Client: The chemical problem here is a mixed surface: greasy patches on helices and strands, broken up by glutamines, a histidine and positively charged side chains. A small binder has to bury the first without stranding the second. The target is 5-hydroxymethyl-dUMP N-hydrolase, and the binder is a 63-residue miniprotein. Every structure here, and every rise, fall or lack of change in binding, is a computed estimate, not a measurement.
Target sequence: MNIYFCGSIRGGRQDVVIYQTIVKKLQQYGNVLTEHVSYDSLSDKGEDKDGDKAIHDRDVQWLTMSDVIVAEVTQPSLGVGYELGRAVAMNKRILCLFRPFSGKVLSAMIRGASAKPLFQVQDYKEDEVENILEEYFETLTKN
Starting binder, the first parent sequence: SRMTASQVNLRMWELRQDGQTEAAIALGKDFLAEVEAEGREFDDYEEFLLLRVENYIRYLENQ

Here is the predicted structure of the unmutated complex.
């Protein structure tokens, strides 16, 4: 099973720690391809045009090759939103993870897209995330 | 002069697209070995970027 993980790191160090936890847990269920949006990878910092194309084309290829998309959606991100839109159009199975106690409000474009079985939005606390992932993938592999 | 973890990850992908999967794996492994030999401490962000390289190596090896 190929799993694509994405999440924005613009929200600071806490986001990186929870992303590591999620990615390490996902490794139990398959090959994990991981992307994130960093301050240094955004084109508004004068990034190389050829580098931006390669990043985009790589990420779209990884989306295409993946069986399941797991997105941490607490931090607002145009990049994550774009990838989710592409994944929906590809009929991919998507799990969105949102931290309701973050002080953030999840976009209606994401929360309102929830439509089981293919698009699930799951609110979580950091200490719950491993159990949530375990339950999600158990349901997925049971047929 | 040394590539960053993000640059290595992207270069590995480019090598794979050119059909050079073994070279891509070698690049990632050589980078991780060099970083380990430096013996420096990493913050959480750097560790996450290194995890990305490790995951891509694993992906390529399982193909």
């Amino acid at each position: 099973m190929n799993i694509y993980f994405c999440g924005s790191i613009r929200g600071g160090r806490q986001d990186v720690v929870i992303y590591q936890t999620i990615v390490k847990k996902l490794q139990q269920y398959g090959n994990v391809l991981t992307e994130h949006v960093s301050y240094d990878s955004l084109s508004d910092k004068g990034e190389d045009k050829d580098g931006d194309k390669a990043i985009h084309d790589r990420d779209v290829q990884w989306l295409t090759m993946s069986d399941v998309i797991v997105a941490e959606v607490t931090q607002p991100s145009l990049g994550v939103g774009y990838e989710l839109g592409r994944a929906v159009a590809m009929n991919k199975r998507i799990l969105c993870l949102f931290r309701p106690f973050s002080g953030k409000v999840l976009s209606a474009m994401i929360r309102g897209a929830s439509a089981k079985p293919l698009f699930q939005v799951q609110d979580y606390k950091e200490d719950e995330v491993e159990n949530i992932l375990e339950e999600y993938f158990e349901t997925l592999t049971k047929n | 002069s040394r590539m960053t973890a993000s640059q290595v990850n992207l270069r590995m992908w480019e090598l794979r697209q050119d059909g050079q999967t073994e070279a891509a794996i070698a690049l990632g492994k050589d980078f991780l070995a060099e970083v380990e030999a430096e013996g420096r401490e990493f913050d959480d962000y750097e560790e996450f970027l290194l995890l990305r390289v490790e995951n891509y190596i694993r992906y390529l090896e399982n193909q």

Client: Where does the binder sit?

Consultant: In the model, two of its helices do the work. Helix 1 places L10, W13 and Q17 along the target's A54 to W62 stretch. Helix 3 runs from D44 to N62, crossing the target's V16 to K24 helix and the N31 to H36 strand region.

Client: Start with F48, on helix 3. Is the F48→P variant predicted to be a poorer binder of the target than the parent sequence?

Consultant: Yes, a much poorer one, by prediction. F48 lies against the target's V16, Y19, Q20, T34 and H36. With proline, the model no longer settles on a trustworthy placement. Proline is smaller, not aromatic, and disrupts helices, which probably explains the loss. The parent stays as it was.

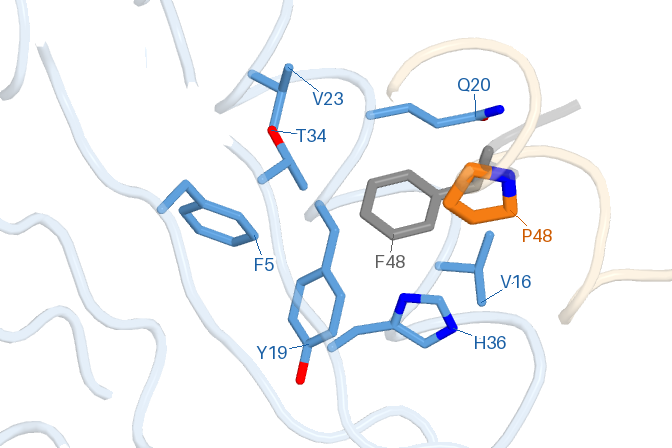
F48→P laid onto the parent's pose, with the old side chain in gray, the new one in orange and target residues including V16, Y19, Q20 and H36 in blue. In every panel, a dashed line is a polar contact in that particular model; a bond that most other predictions lack is treated as absent in the text.

Client: Now helix 1. In a hypothetical where the parent sequence acquires W13→N, which direction would binding move?

Consultant: Sharply downward, the predictions suggest. W13 covers the target's A54, D57, R58, Q61 and W62, and hydrogen-bonds to Q61. The asparagine variant has no reliable modelled pose. A small polar side chain probably cannot replace that broad aromatic surface. The parent is unchanged.

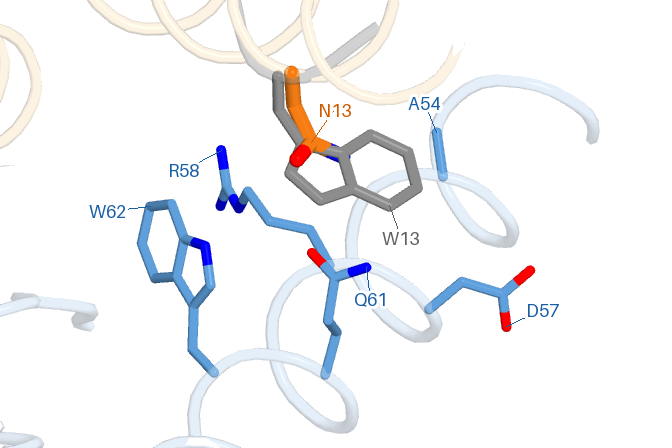
W13→N laid onto the parent's pose, beside target residues A54, D57, R58, Q61 and W62.

Client: D44 opens the helix 3 contact. Does D44→Y leave predicted binding unchanged?

Consultant: Yes, about unchanged, so the parent stands. D44 touches the target's V17, while its backbone hydrogen-bonds to Q20. Y44 keeps that backbone bond and reaches G12, R13 and V16 instead. The new contacts presumably do no more than offset the lost one.

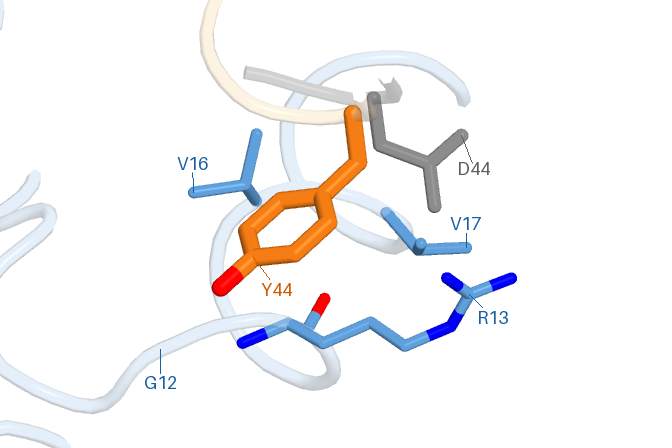
D44→Y beside target residues G12, R13, V16 and V17.

Client: Back to W13. In what direction, if any, would W13→F move predicted binding to the target?

Consultant: No clear direction; it stays about level, and the parent is kept. F13 still packs against the target's R58, Q61 and W62, but loses A54, D57 and the hydrogen bond to Q61. Elsewhere, the binder's Y45 gains contact with the target's Y39. Keeping an aromatic ring is probably what makes this swap tolerable.

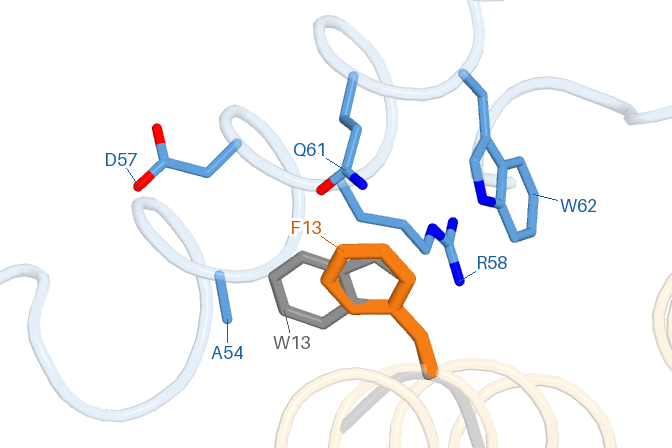
W13→F beside target residues A54, D57, R58, Q61 and W62.

Client: One turn further along helix 1 is Q17. Is the Q17→A variant a poorer predicted binder than the parent sequence?

Consultant: Yes, plainly poorer, according to the model. Q17 hydrogen-bonds to the target's Q61. Alanine cannot make a side-chain hydrogen bond, and the pose becomes uncertain. Losing that polar partner is the likely reason. The parent remains.

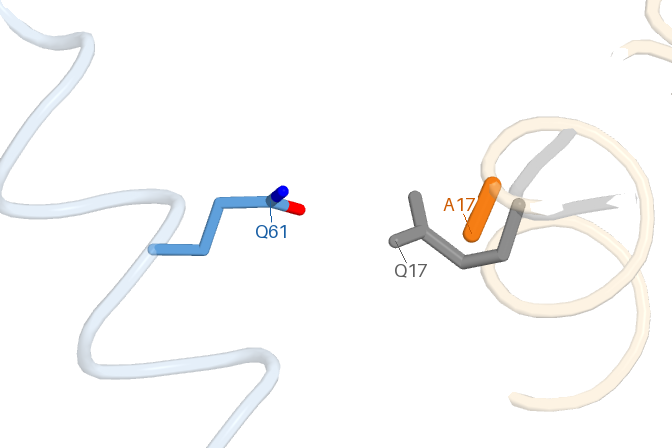
Q17→A beside target residue Q61.

Client: Return to F48 with a charged replacement. If the parent sequence acquired F48→D, which way would binding move?

Consultant: Strongly downward, as predicted, and the parent is retained. The ring's contacts with V16, Y19, Q20, T34 and H36 give way to a variant the model cannot place dependably. A negative charge is likely a poor fit for a spot lined partly by greasy side chains.

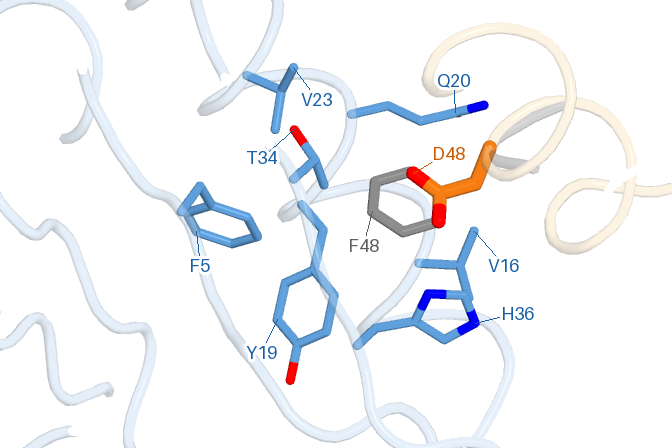
F48→D laid onto the parent's pose, beside target residues including V16, Y19, Q20 and T34.

Client: The binder has its own R58, late in helix 3, distinct from the target's R58. Does R58→A leave predicted binding unchanged?

Consultant: No, binding is expected to go down, by a plain margin, so the parent stays. Yet the binder's R58 only grazes the target's Q27. With alanine the modelled pose is no longer dependable, but so slight a contact doesn't explain the drop.

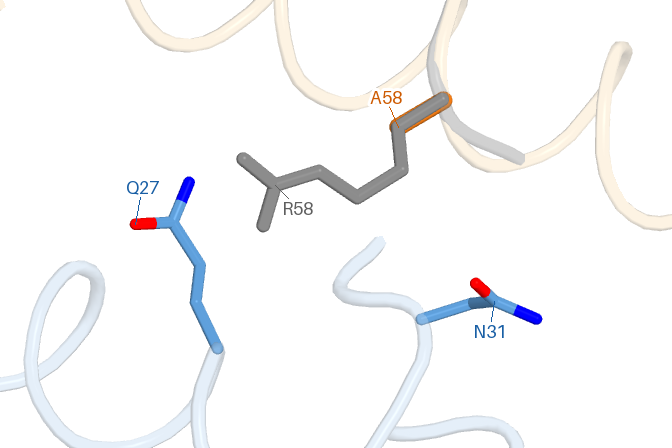
Binder R58→A beside target residues Q27 and N31.

Client: L49 follows F48 on helix 3. In what direction, if any, would L49→E move predicted binding?

Consultant: Upward, by a plain margin. L49 has only a glancing contact with the target's H36; E49 forms a hydrogen bond to it. A polar, negatively charged side chain probably suits a histidine better than leucine does. This substitution is carried forward, so the parent sequence now has E49.

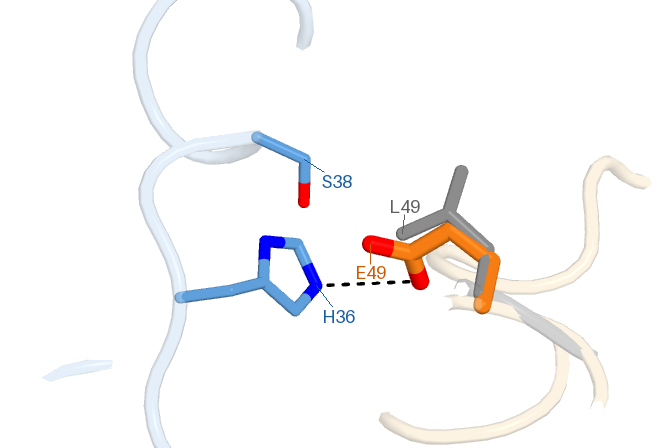
L49→E beside target residues H36 and S38.

Client: On that new parent, consider L10 on helix 1. Is the L10→A variant a poorer predicted binder?

Consultant: Yes, far poorer in the model. L10 fills a space against the target's A54, I55 and R58. Alanine is also nonpolar but much smaller, and no convincing pose emerges. Lost bulk is the likely cause. The E49 parent stays.

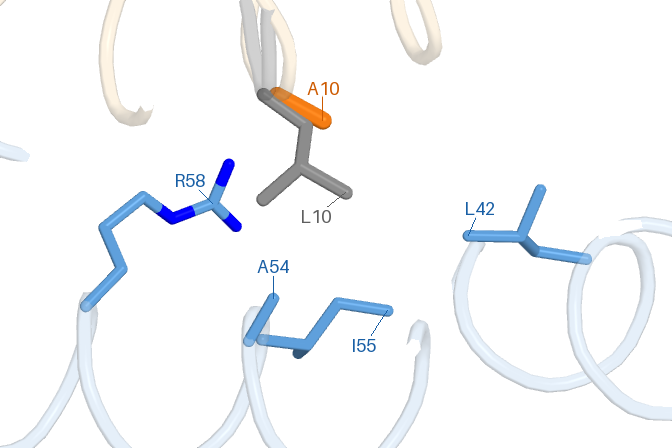
L10→A laid onto the parent's pose, beside target residues L42, A54, I55 and R58.

Client: W13 again, with serine. In a hypothetical where the parent sequence acquires W13→S, which direction would binding move?

Consultant: Downward, by a plain margin, on the predictions. Of W13's contacts, S13 keeps only the one with the target's R58. The binder's R16 newly touches M65 and its Y59 touches N2, but these gains evidently don't compensate. Serine is probably too small for the site. The parent is kept.

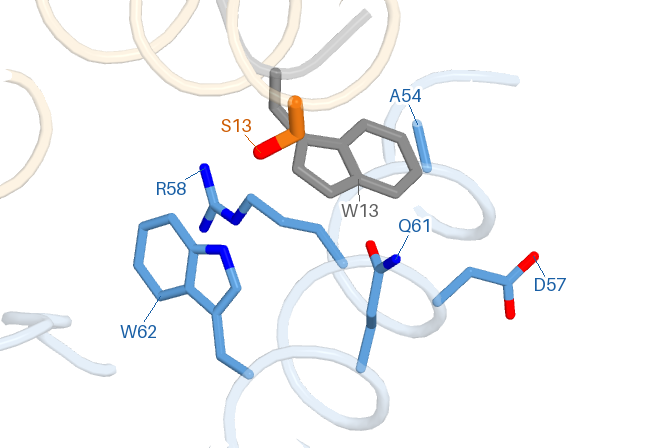
W13→S beside target residues A54, D57, R58, Q61 and W62.

Client: F48 with a positive charge: does F48→K leave predicted binding unchanged?

Consultant: No, binding is predicted to go down, and by a lot. In this parent F48 packs against V16, Y19, Q20 and T34. Lysine is long, but charged and not aromatic, and its placement is not credible in the model. Length alone probably can't stand in for a greasy ring. The parent holds.

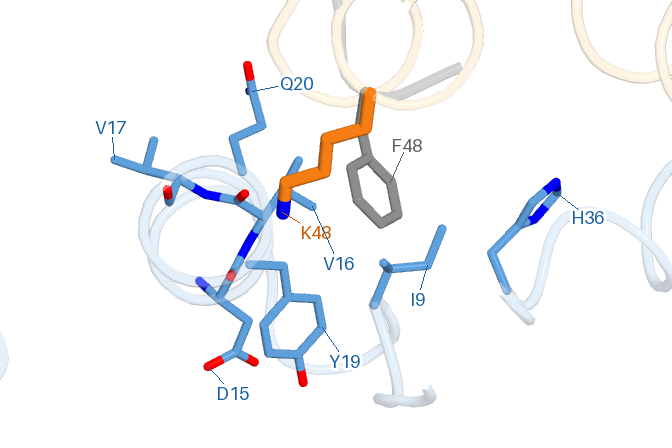
F48→K laid onto the parent's pose, beside target residues including D15, V16, Y19 and Q20.

Client: N9 sits just before L10. In what direction, if any, would N9→Y move predicted binding?

Consultant: Nowhere much; it stays about level, leaving the parent in place. N9 lightly touches the target's R58 and W62. Y9 packs against both and hydrogen-bonds to the backbone of T34, but L10 loses its contact with R58. That trade may be why the extra contacts bring no predicted gain.

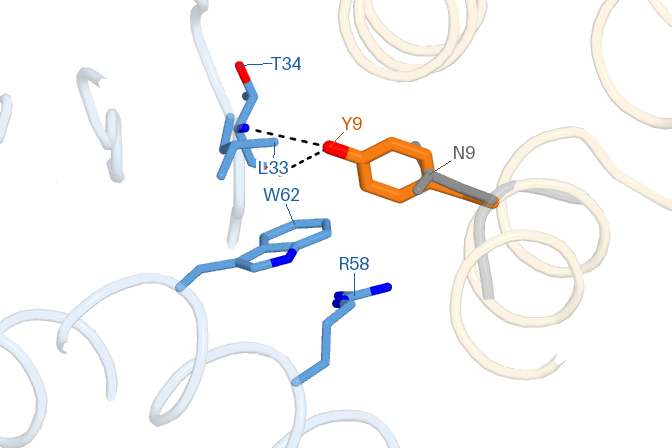
N9→Y beside target residues L33, T34, R58 and W62.

Client: Back at D44, is the D44→N variant a poorer predicted binder than the parent sequence?

Consultant: No, roughly an equivalent one, and the parent is retained. N44 still packs against the target's V17, though the backbone hydrogen bond to Q20 is gone from the model. Asparagine is close to aspartate in size, so the negative charge is probably not essential here.

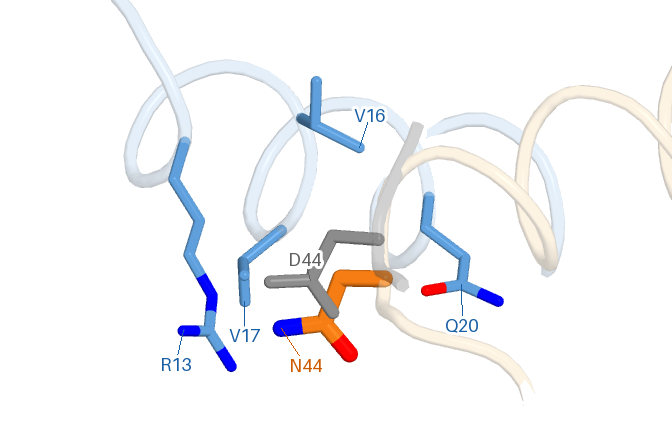
D44→N beside target residues R13, V16, V17 and Q20.

Client: F48→P comes round again, now beside E49. If this parent sequence acquired it, which direction would binding move?

Consultant: Sharply downward again, by prediction. The contacts with V16, Y19, Q20 and T34 lose their ring, and the pose is again unreliable. E49 doesn't rescue proline, whose shape and effect on helices remain the likely problem. The parent is unchanged.

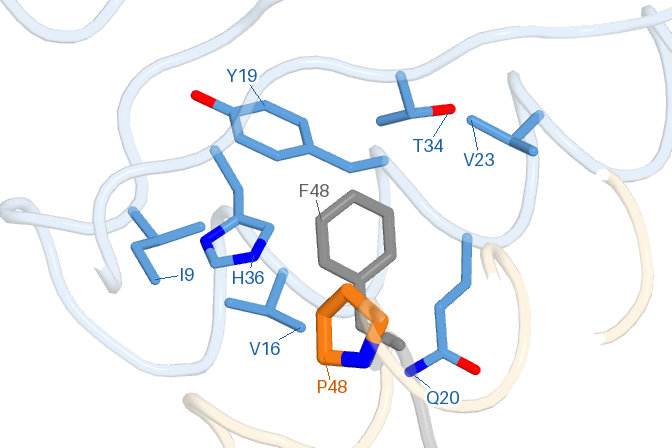
F48→P laid onto the E49 parent's pose, beside target residues including I9, V16, Y19 and T34.

Client: Y45 is near the start of helix 3. Does Y45→L leave predicted binding unchanged?

Consultant: No, binding is predicted to go up, by a plain margin. Y45 packs against the target's I9, whereas L45 packs against Y39. Leucine is smaller and fully nonpolar, which may suit this patch, though one contact exchanged for another is thin evidence. The parent sequence now carries L45 and E49.

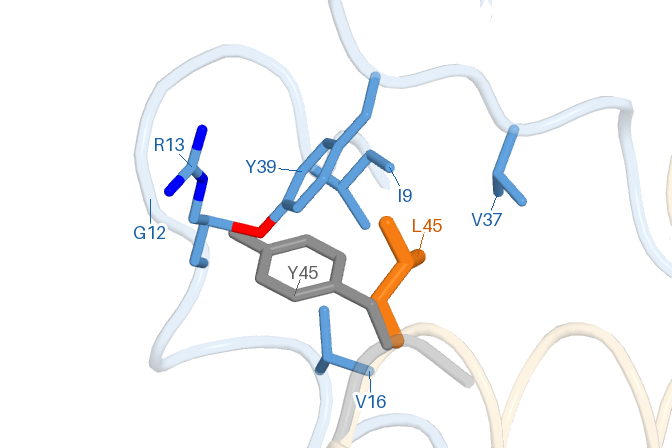
Y45→L beside target residues including I9, V37 and Y39.

Client: R52 is in the middle of helix 3. In what direction, if any, would R52→N move predicted binding?

Consultant: Upward, by a large margin. R52 hydrogen-bonds to the backbone of T34 and E35 and packs against T34, H36 and V37, but it sits near the target's R58, a like charge. N52 keeps only T34, by packing and a hydrogen bond, while the binder's N55 gains contact with V32. Removing the repulsion between positive charges probably outweighs the lost contacts. N52 joins L45 and E49 in the parent.

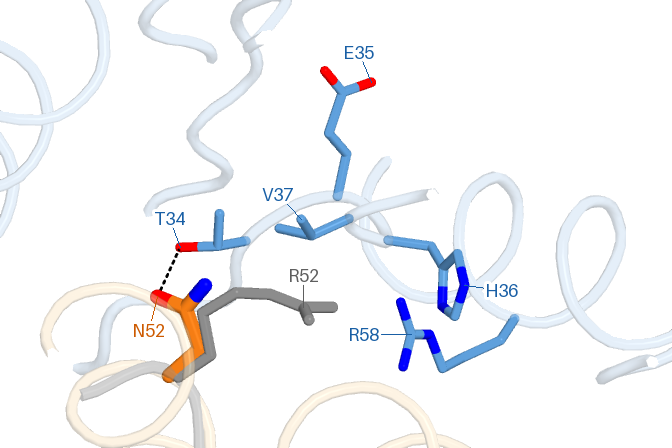
R52→N beside target residues T34, E35, H36, V37 and R58.

Client: On this parent, is the D44→G variant a poorer predicted binder?

Consultant: Yes, much poorer in the model, so the parent stands. D44 packs against V17 and its backbone bonds to Q20; with glycine no firm pose remains. Glycine has no side chain and makes helices more flexible, a likely reason it fails where tyrosine and asparagine are tolerated.

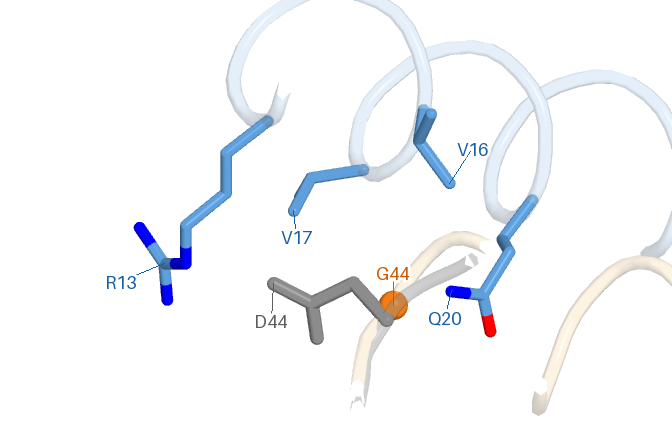
D44→G laid onto the parent's pose, beside target residues R13, V16, V17 and Q20.

Client: If the parent sequence acquired N9→Q, which direction would binding move?

Consultant: Far downward, the predictions say, and the parent is kept. This is puzzling: N9 only brushes the target's R58 and W62, and glutamine is simply a longer amide. The model finds no dependable pose, but the contacts don't say why.

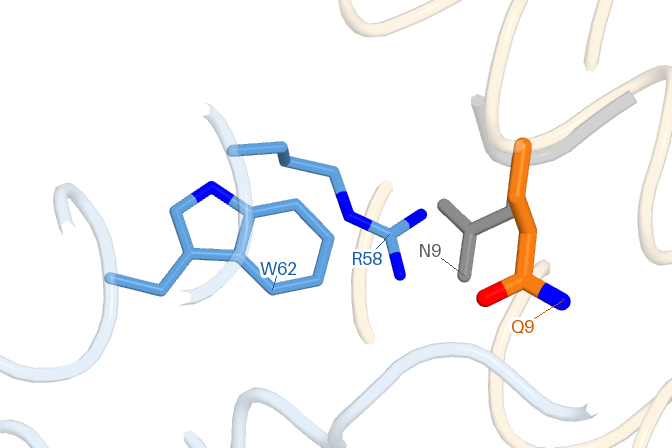
N9→Q laid onto the parent's pose, beside target residues R58 and W62.

Client: L51 is on helix 3 too. Does L51→N leave predicted binding unchanged?

Consultant: No, binding is predicted to fall steeply, and the parent remains. L51 packs against the target's V23 and K24. Asparagine is polar, and its variant has no pose worth relying on. Losing a greasy side chain beside V23 is the probable cause.

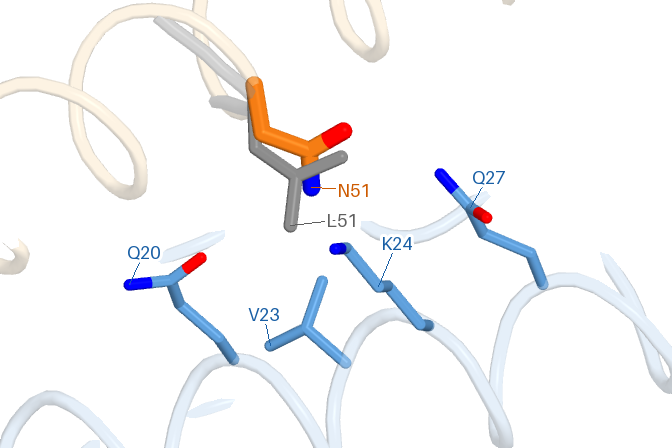
L51→N laid onto the parent's pose, beside target residues Q20, V23, K24 and Q27.

Client: Which sequence stands as the overall best?

Consultant: The parent carrying Y45→L + L49→E + R52→N, predicted to bind far better than the starting binder.
Final binder sequence: SRMTASQVNLRMWELRQDGQTEAAIALGKDFLAEVEAEGREFDDLEEFELLNVENYIRYLENQ

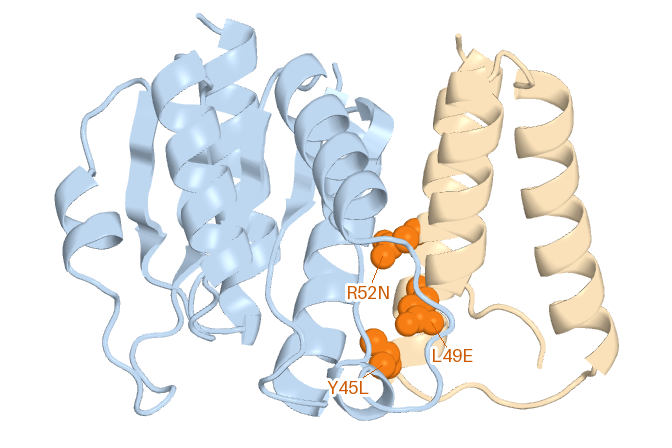
The whole final complex, with the target in pale blue, the binder in pale orange, and the side chains that differ from the start as orange spheres.

Client: So what does this target want from a binder?

Consultant: The predictions favor greasy anchors first. Position 48 wants an aromatic ring against V16, Y19, Q20 and T34; proline, aspartate and lysine all fail there. Position 13 also wants a ring: phenylalanine roughly matches tryptophan, while asparagine and serine fall short. Keep leucine at 10, facing A54 and I55, and at 51, facing V23.

Polar groups belong where they have a partner. Q17 pairs with the target's Q61. E49 is favored over leucine, though its hydrogen bond moves from H36 to Y39 in the final model. At 52, asparagine is favored over arginine, so avoid adding positive charge near the target's R58. At 45, leucine is favored over tyrosine, for less certain reasons.

Position 44 accepts aspartate, asparagine or tyrosine, but not glycine. At 9, asparagine and tyrosine score alike in prediction while glutamine does not, so treat it cautiously. Keep the binder's own R58 too, even though its contacts don't explain its value. Each substitution was judged only on the parent of its moment, so tolerated swaps such as W13→F may behave differently in the final sequence, and whether any of these designs truly binds is unknown.